Mutations in an antibody Fv modelled against a BlaI/MecI/CopY family transcriptional regulator from Eubacteriales

Target sequence: MVDTNLGAVEARFADIIWQNEPIHSRELAKICGEELNWKRPTAYNVLRKLCEKGIFQNNQGIVSSRISRQDFYGMQGEQFVEEAFEGSLPAFVAAFTARKKLTDGEIRELMGIIQREEGKSARERADMARKEGR

Starting Fv sequence: VH: DVKLVESGGGLVKLGGSLKLSCAASGFDFDYSVMSWVRQTPEKRLELVATIFYNGQVDYHPDTMKGRFTISRDNAKNTLYLQMSSLKSEDTALYYCARIELSLSRAMDYWGQGTTLTVSS VL: DVVMTQTPLSLPVSLGDPASISCRSSQSLFYYGSSNNLHWYLQKPGQSPKLLIYKASKRASGVPDKFSGSGSGTDFTLKISRVEAEDQGVYFCSQTLQRPFTFGGGTKLEIK

A model of the two together, with the target as the first chain:
């Protein structure tokens, strides 16, 4: 099971990997020295920690993700909604929009996402009805 | 001194095939990310393909994926581009280049290029 | 794909004058507090491209300090403080944030 808890500094480190994977750990440590002002032991220790969390893997020095950046933050968001909003995405969205006004563009994009999900559900129901009518 | 030397270009008929080579020296080729970049007759630059340390490849754009194969021979410090089903739009000057991850994937060294001309 | 648009396409400059080249991306190149994925190349006549500026503002090895890069987000600028004959050629910007990595169409700098 993937542990989605990251500190702010670990999140910056993770983004270096997602940006540059597949990457040799030697090159990763070099970038961390330049971007984060880390010494090599720090980079290797944090890498090991994030591999233990199931986010990344190190195969004979070649570092790659086990989970994409998008999926990782999607899982984190899902966990947050489950814990803070009893799993209700509508409740989360209501709370969020009470604090931040959505632009017209954001509203249109969200409506498009919802419509695509509605279309998939309708197609899935049609496919199930056809198979059951065989 | 880093040196990249492309070879294998030439005149090829539509639908033909050609294999380009790039001889590398002056750096640790085994720990390098290598790419092919082409320059069209209109002088536009286009990334063709990238190959990583472990042989994983990325084709840019995806339409080249079925016609071009990038590969490397680390024992010979050589990068290859096998091209097939050649089209007129493949006419270009082909460079090999090194992608340097610590420079945010800038191409820090380029060869002098080898020319592919596809004739009808 | 991220489209990189350079202006001007042709830049005639008097010897000794400054020059400025613009590069705009169709999508923001901002990534966690920086726009480090924008690079500049110079292709001198008859030569291959050579890295000039990387991470928007950092000079490559051996590049004189008369070259400077700036910008963030979608808008980037390359400046040359005093143009000399050896600065002639085509300048390309490039983004390496989103695949496929893409190049601008080039700006041809000539001494008039």
């Amino acid at each position: 099971m993937v542990d989605t808890n990251l500190g702010a500094v670990e999140a910056r480190f993770a983004d270096i990997i997602w940006q540059n994977e597949p990457i040799h750990s030697r090159e990763l440590a070099k970038i961390c020295g330049e971007e984060l002002n880390w010494k090599r032991p720090t980079a290797y220790n944090v890498l090991r920690k994030l591999c233990e969390k199931g986010i990344f893997q190190n195969n004979q020095g070649i570092v790659s993700s086990r989970i994409s950046r998008q999926d990782f933050y999607g899982m984190q968001g899902e966990q947050f909604v489950e814990e803070a909003f009893e799993g209700s995405l509508p409740a989360f969205v209501a709370a969020f929009t009470a604090r931040k006004k959505l632009t017209d563009g954001e509203i249109r994009e969200l409506m498009g996402i919802i419509q695509r999900e509605e279309g998939k559900s309708a197609r899935e129901r049609a496919d199930m009805a056809r198979k059951e009518g065989r | 001194d880093v040196k990249l030397v492309e070879s294998g270009g030439g005149l090829v008929k539509l639908g033909g095939s050609l294999k380009l080579s790039c001889a590398a020296s002056g750096f640790d080729f085994d720990y390098s990310v290598m790419s092919w970049v082409r320059q069209t007759p209109e002088k536009r630059l286009e990334l063709v393909a990238t190959i990583f340390y472990n042989g994983q490849v990325d084709y840019h754009p995806d339409t080249m994926k079925g016609r071009f194969t990038i590969s490397r021979d680390n024992a010979k410090n050589t990068l290859y581009l096998q091209m097939s089903s050649l089209k007129s739009e493949d006419t270009a000057l082909y460079y090999c280049a090194r992608i340097e991850l610590s420079l945010s994937r800038a191409m820090d060294y380029w060869g002098q290029g080898t020319t592919l001309t596809v004739s009808s | 794909d991220v489209v990189m648009t350079q202006t001007p396409l042709s830049l005639p400059v008097s010897l000794g004058d400054p020059a400025s080249i613009s590069c705009r991306s169709s999508q923001s190149l901002f990534y966690y507090g920086s726009s480090n994925n924008l690079h500049w190349y110079l292709q001198k006549p008859g030569q291959s491209p050579k890295l000039l500026i990387y991470k928007a503002s950092k000079r490559a090895s051996g590049v004189p300090d008369k070259f400077s890069g700036s910008g963030s987000g979608t808008d980037f600028t390359l400046k040359i403080s005093r143009v000399e004959a050896e600065d002639q050629g085509v300048y390309f910007c490039s983004q390496t944030l989103q695949r496929p990595f893409t190049f601008g169409g080039g700006t041809k700098l000539e001494i008039k």

The site comprised a helical stretch around D15, Q19 and N20, the loop from E21 to H24, a helix bearing R26, E27, K30 and E35, and nearby I62 and R69. Heavy- and light-chain residues carry the prefixes H: and L:, target residues carry none, and numbering runs sequentially along each chain. All structures and binding outcomes were predicted computationally, not measured. Each design was made from, and compared with, the best one so far, called the working design.

Design 1 carried H:Q56E+H:E100R. H:Q56 in CDR-H2 had rested on P22, while H:E100 in CDR-H3 had formed a salt bridge with K30, close to the like-charged E27. The pair was expected to weaken binding and was dropped. H:E56 still met P22, but H:R100 placed a positive charge near K30, and H:S102 lost contact with that lysine. Trading attraction for repulsion was a plausible cause, although neither mutation was tested alone.

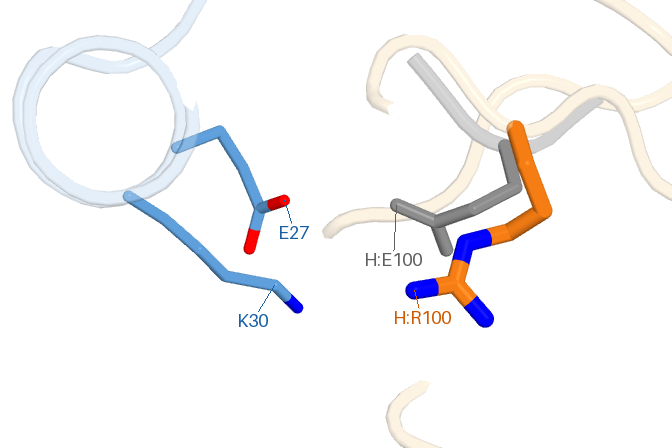
H:E100R beside E27 and K30, with the old side chain gray, the new one orange and target residues blue. In every panel, a dashed line is a polar contact in that particular model; the text counts only contacts that most of the models share.

Design 2 carried H:F52Y+L:N36H. H:F52 in CDR-H2 had lain against P22, and L:N36 in CDR-L1 had made no lasting target contact. The pair seemed to leave predicted affinity essentially intact and was not kept. H:Y52 preserved the ring against the proline, apparently gaining nothing from its hydroxyl, and L:H36 found no steady partner.

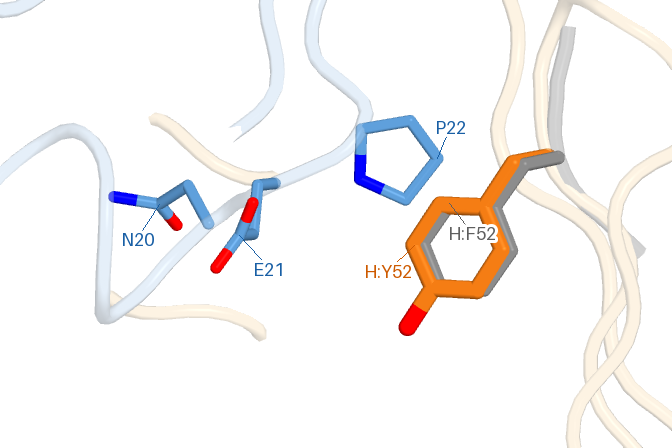
H:F52Y beside N20, E21 and P22.

Design 3 carried H:R105N in CDR-H3, where the arginine had lain along Q19 and hydrogen-bonded to N20. The mutation appeared to impair modelled binding severely and was rejected. The Fv could no longer be placed reliably on the target. Asparagine can also donate hydrogen bonds, but was probably too short to serve both residues.

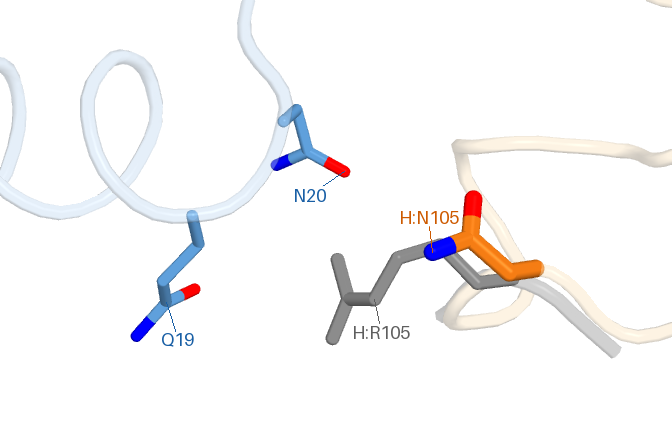
H:R105N beside Q19 and N20.

Design 4 carried H:Y31R+H:F52I+H:L101Y+L:Y31R. H:Y31 in CDR-H1 had touched H24, H:F52 had met P22, and H:L101 in CDR-H3 had leaned on I23. L:Y31 in CDR-L1 had covered D15 and Q19, hydrogen-bonding to the former. The set was expected to weaken binding greatly and was discarded. No dependable binding mode emerged, and with several packing residues altered together, none could be singled out.

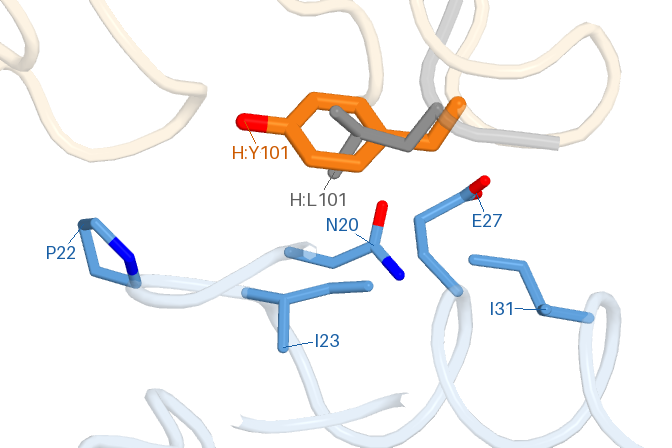
H:L101Y among N20, P22, I23, E27 and I31.

Design 5 carried H:D28P+H:L101R+H:S102N+L:Y31V. H:D28 in CDR-H1 had lacked a stable contact, whereas H:L101 had met I23, H:S102 had hydrogen-bonded to K30, and L:Y31 had covered D15 and Q19. The set seemed to diminish predicted affinity sharply and was dropped. The complex was too uncertain to interpret. A charge beside nonpolar I23 or a proline stiffening CDR-H1 might have contributed.

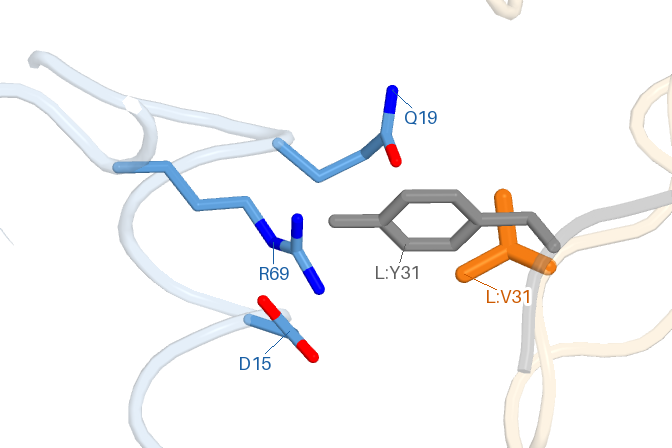
L:Y31V near D15, Q19 and R69, with the variant superposed on the earlier pose.

Design 6 carried H:F52L+H:S102T+L:Y31T+L:K55G. The first three positions had touched P22, K30 and the D15/Q19 patch, respectively, and L:K55 in CDR-L2 had formed a salt bridge with E35. The set appeared to impair modelled binding heavily and was rejected. Again the Fv had no reliable placement. Glycine could not maintain the salt bridge, but its effect was inseparable from the removal of two aromatic rings and the added branch at H:102.

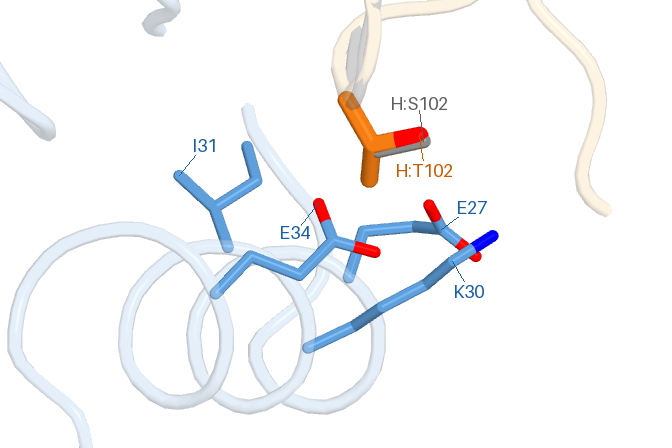
H:S102T near E27, K30, I31 and E34, with the variant superposed on the earlier pose.

Design 7 carried H:Y31M, replacing the tyrosine that had rested on H24. The mutation was expected to improve binding, and this became the working design. H:M31 kept the H24 contact, while H:S102 lost its hydrogen bond to K30. The contacts did not explain the gain, though flexible methionine may have fitted the histidine more easily.

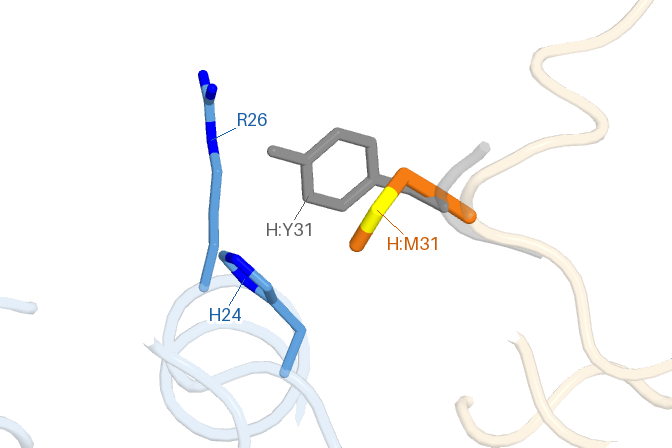
H:Y31M beside H24 and R26.

Design 8 carried L:Y31G+L:G33Y in CDR-L1. L:Y31 had engaged D15 and Q19, and L:G33 had had no consistent partner. The pair seemed to enhance predicted affinity and was carried forward. L:G31 gave up the old contacts, but L:Y33 spread over D15, I16, Q19 and E35, hydrogen-bonded to N20, and made a backbone hydrogen bond to R12. Neighboring L:Y32 lost a hydrogen bond to D15 and came to rest on R69. The relocated tyrosine probably covered more of the site, with glycine perhaps giving the loop room to settle.

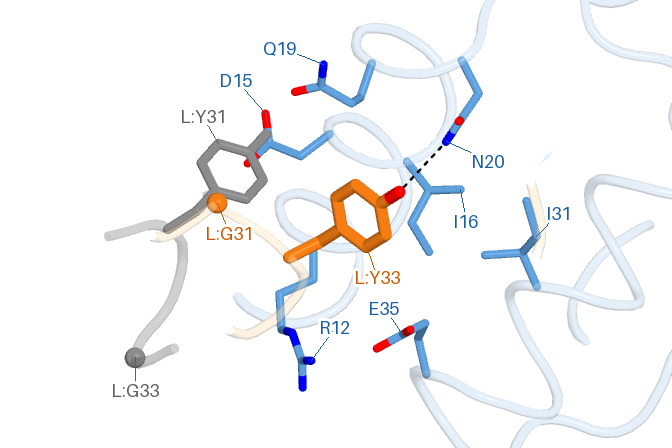
L:Y31G+L:G33Y near R12, D15, I16, Q19, N20 and E35, with the old binder superposed on the new pose.

Design 9 carried L:Y32F, at a tyrosine lying against D15 and R69. The mutation appeared to have little or no effect on modelled binding and was not adopted. Phenylalanine touched the same residues, suggesting that the hydroxyl was dispensable.

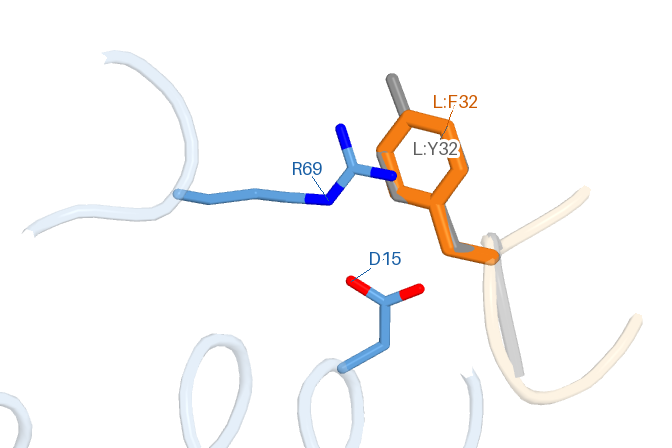
L:Y32F beside D15 and R69.

Design 10 carried H:L101D, where leucine had by then contacted both I23 and E27. The mutation was expected to weaken binding and was discarded. Aspartate met the same residues, but brought its negative charge close to E27. H:R105 lost its Q19 contact, and its hydrogen bond shifted to the N20 backbone, while L:L97 lost a backbone hydrogen bond to Q19. Repulsion and poorer nonpolar packing probably outweighed the contacts gained by H:M31 with R26 and H:N54 with I62.

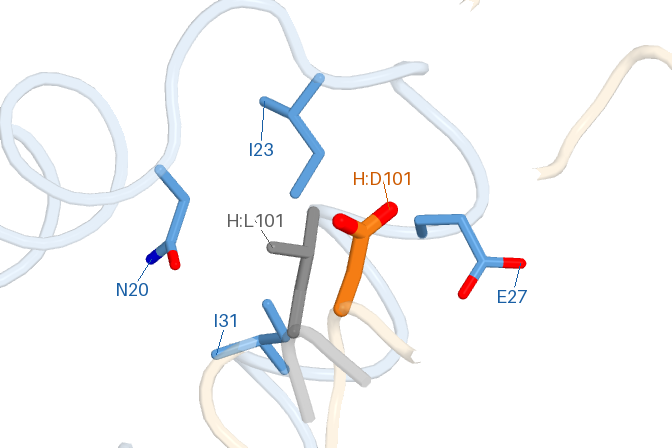
H:L101D among N20, I23, E27 and I31.

Design 11 carried H:D28E+H:Y53M+L:Y32F+L:L97V. H:D28 had held no steady contact. H:Y53 in CDR-H2 had touched I23, H24 and I62 and hydrogen-bonded to the H24 backbone. L:Y32 had met D15 and R69, and L:L97 in CDR-L3 had bonded to Q19 through its backbone. The set seemed to enhance predicted affinity, and all four mutations entered the working design.

The longer H:E28 reached R26 to form a salt bridge, and H:M31 also met that arginine. H:M53 left H24 for a nonpolar patch of P22, I23 and I62, with H:N54 joining it on I62. L:F32 added contacts with W18 and Q19, including a backbone hydrogen bond to Q19, and L:V97 kept the existing one. The salt bridge and the new packing were both plausible contributors, but could not be separated. L:Y32F alone had been neutral, so any benefit from it probably depended on the other mutations.

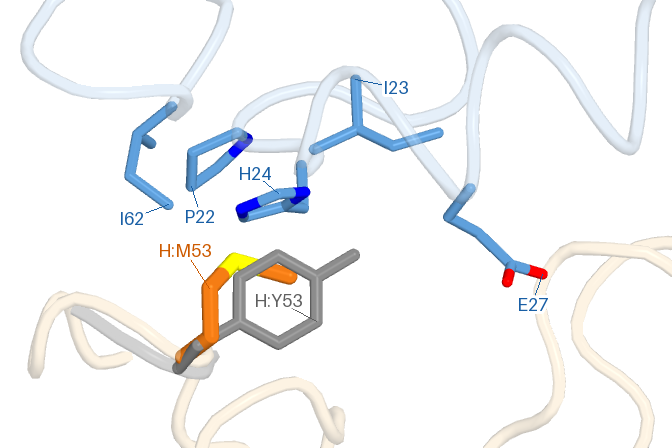
H:Y53M among P22, I23, H24, E27 and I62.

Design 12 carried H:S102N+H:R105I. H:S102 had lain against K30, and H:R105 had engaged Q19 and N20. The pair appeared to impair modelled binding severely and was rejected. The Fv moved to a different surface, where H:I105 met the target's G105 and R108 and H:N102 only grazed R116. Together with design 3, this suggested that the arginine anchored the original pose, although H:S102N may have added to the loss.

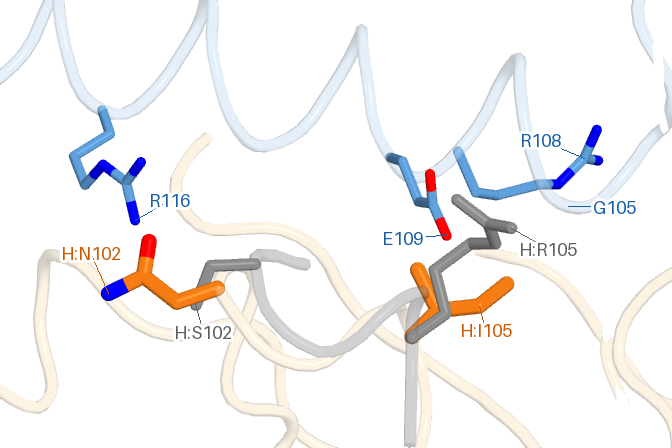
H:S102N+H:R105I near G105, R108, E109 and R116 of the target, with the old binder superposed on the new pose.

Design 13 carried H:M53Y+L:G31Y+L:F32Y+L:V97F, restoring three original tyrosines. H:M53 had covered P22, I23 and I62, and L:F32 had touched D15, W18, Q19 and R69. L:G31 had only brushed Q19, to which L:V97 had made a backbone hydrogen bond. The set was expected to weaken binding greatly and was dropped. H:Y53 exchanged P22 for H24, and L:Y31 reclaimed D15 and Q19. However, L:Y32 kept only R69, L:F97 scarcely reached Q19, and L:Y33 left Q19 while gaining packing against R12. Contacts of H:N54 with P22 and H:S102 with K30 also disappeared. Too many bulky rings may have competed for the space around Q19.

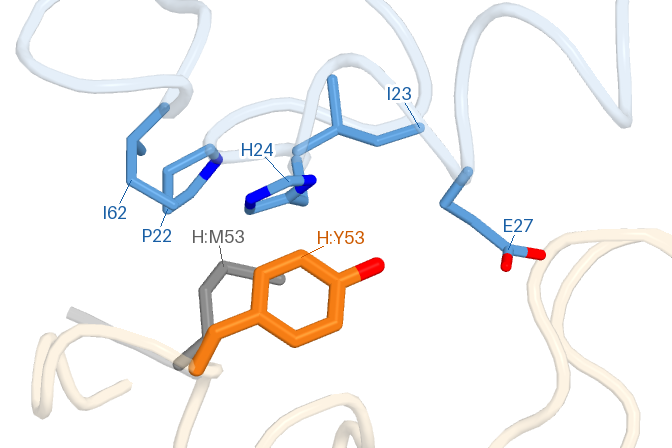
H:M53Y among P22, I23, H24, E27 and I62.

Design 14 carried H:E100D, at a glutamate that remained near E27 but no longer showed its salt bridge to K30. The mutation seemed to diminish predicted affinity and was not kept. Aspartate stayed close to E27, while H:M31 lost R26 and H:M53 lost I23. Shortening the side chain evidently did not remove the repulsion and may have unsettled the neighboring loops.

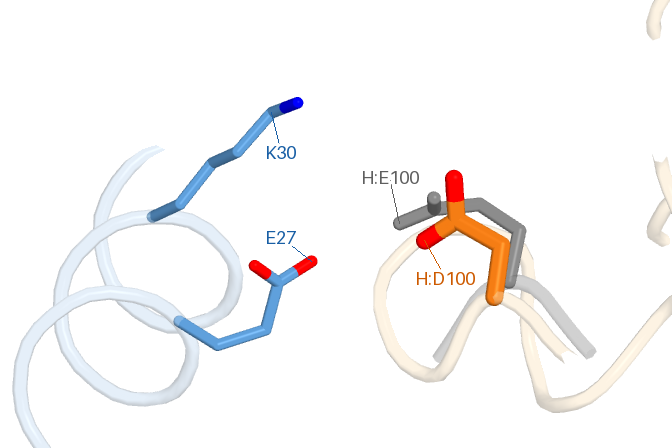
H:E100D beside E27 and K30.

Design 11 was therefore the best overall, combining H:D28E+H:Y31M+H:Y53M+L:Y31G+L:Y32F+L:G33Y+L:L97V. It was predicted to bind far better than the starting Fv, with moderate confidence in the modelled interface.

Final Fv sequence: VH: DVKLVESGGGLVKLGGSLKLSCAASGFEFDMSVMSWVRQTPEKRLELVATIFMNGQVDYHPDTMKGRFTISRDNAKNTLYLQMSSLKSEDTALYYCARIELSLSRAMDYWGQGTTLTVSS VL: DVVMTQTPLSLPVSLGDPASISCRSSQSLFGFYSSNNLHWYLQKPGQSPKLLIYKASKRASGVPDKFSGSGSGTDFTLKISRVEAEDQGVYFCSQTVQRPFTFGGGTKLEIK

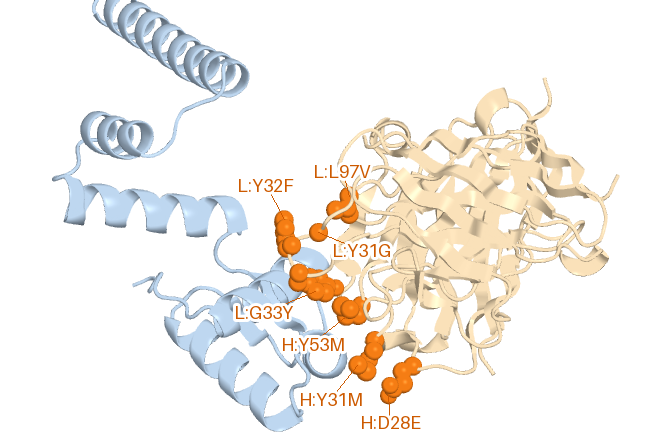
The final complex, with the target pale blue, the binder pale orange and side chains differing from the start shown as orange spheres.

Overall, the predictions favored a binder that surrounded Q19 and N20 with arginine at H:105, tyrosine at L:33, an aromatic ring at L:32 and the backbone of L:97, alongside glycine at L:31. Over P22, I23, H24 and I62, they favored largely nonpolar side chains: methionine at H:31 and H:53, an aromatic ring at H:52 and leucine at H:101. The best design also paired H:E28 with R26 and L:K55 with E35, and retained H:E100 and a small serine at H:102 beside K30. Support was most direct for H:M31, H:E100, H:L101 and H:R105, each tested by a single mutation. The predictions argued against replacing H:R105, putting an acid at H:101, or shortening H:E100, and, less directly, against reversing the charge at H:100 or crowding Q19 with further aromatic rings.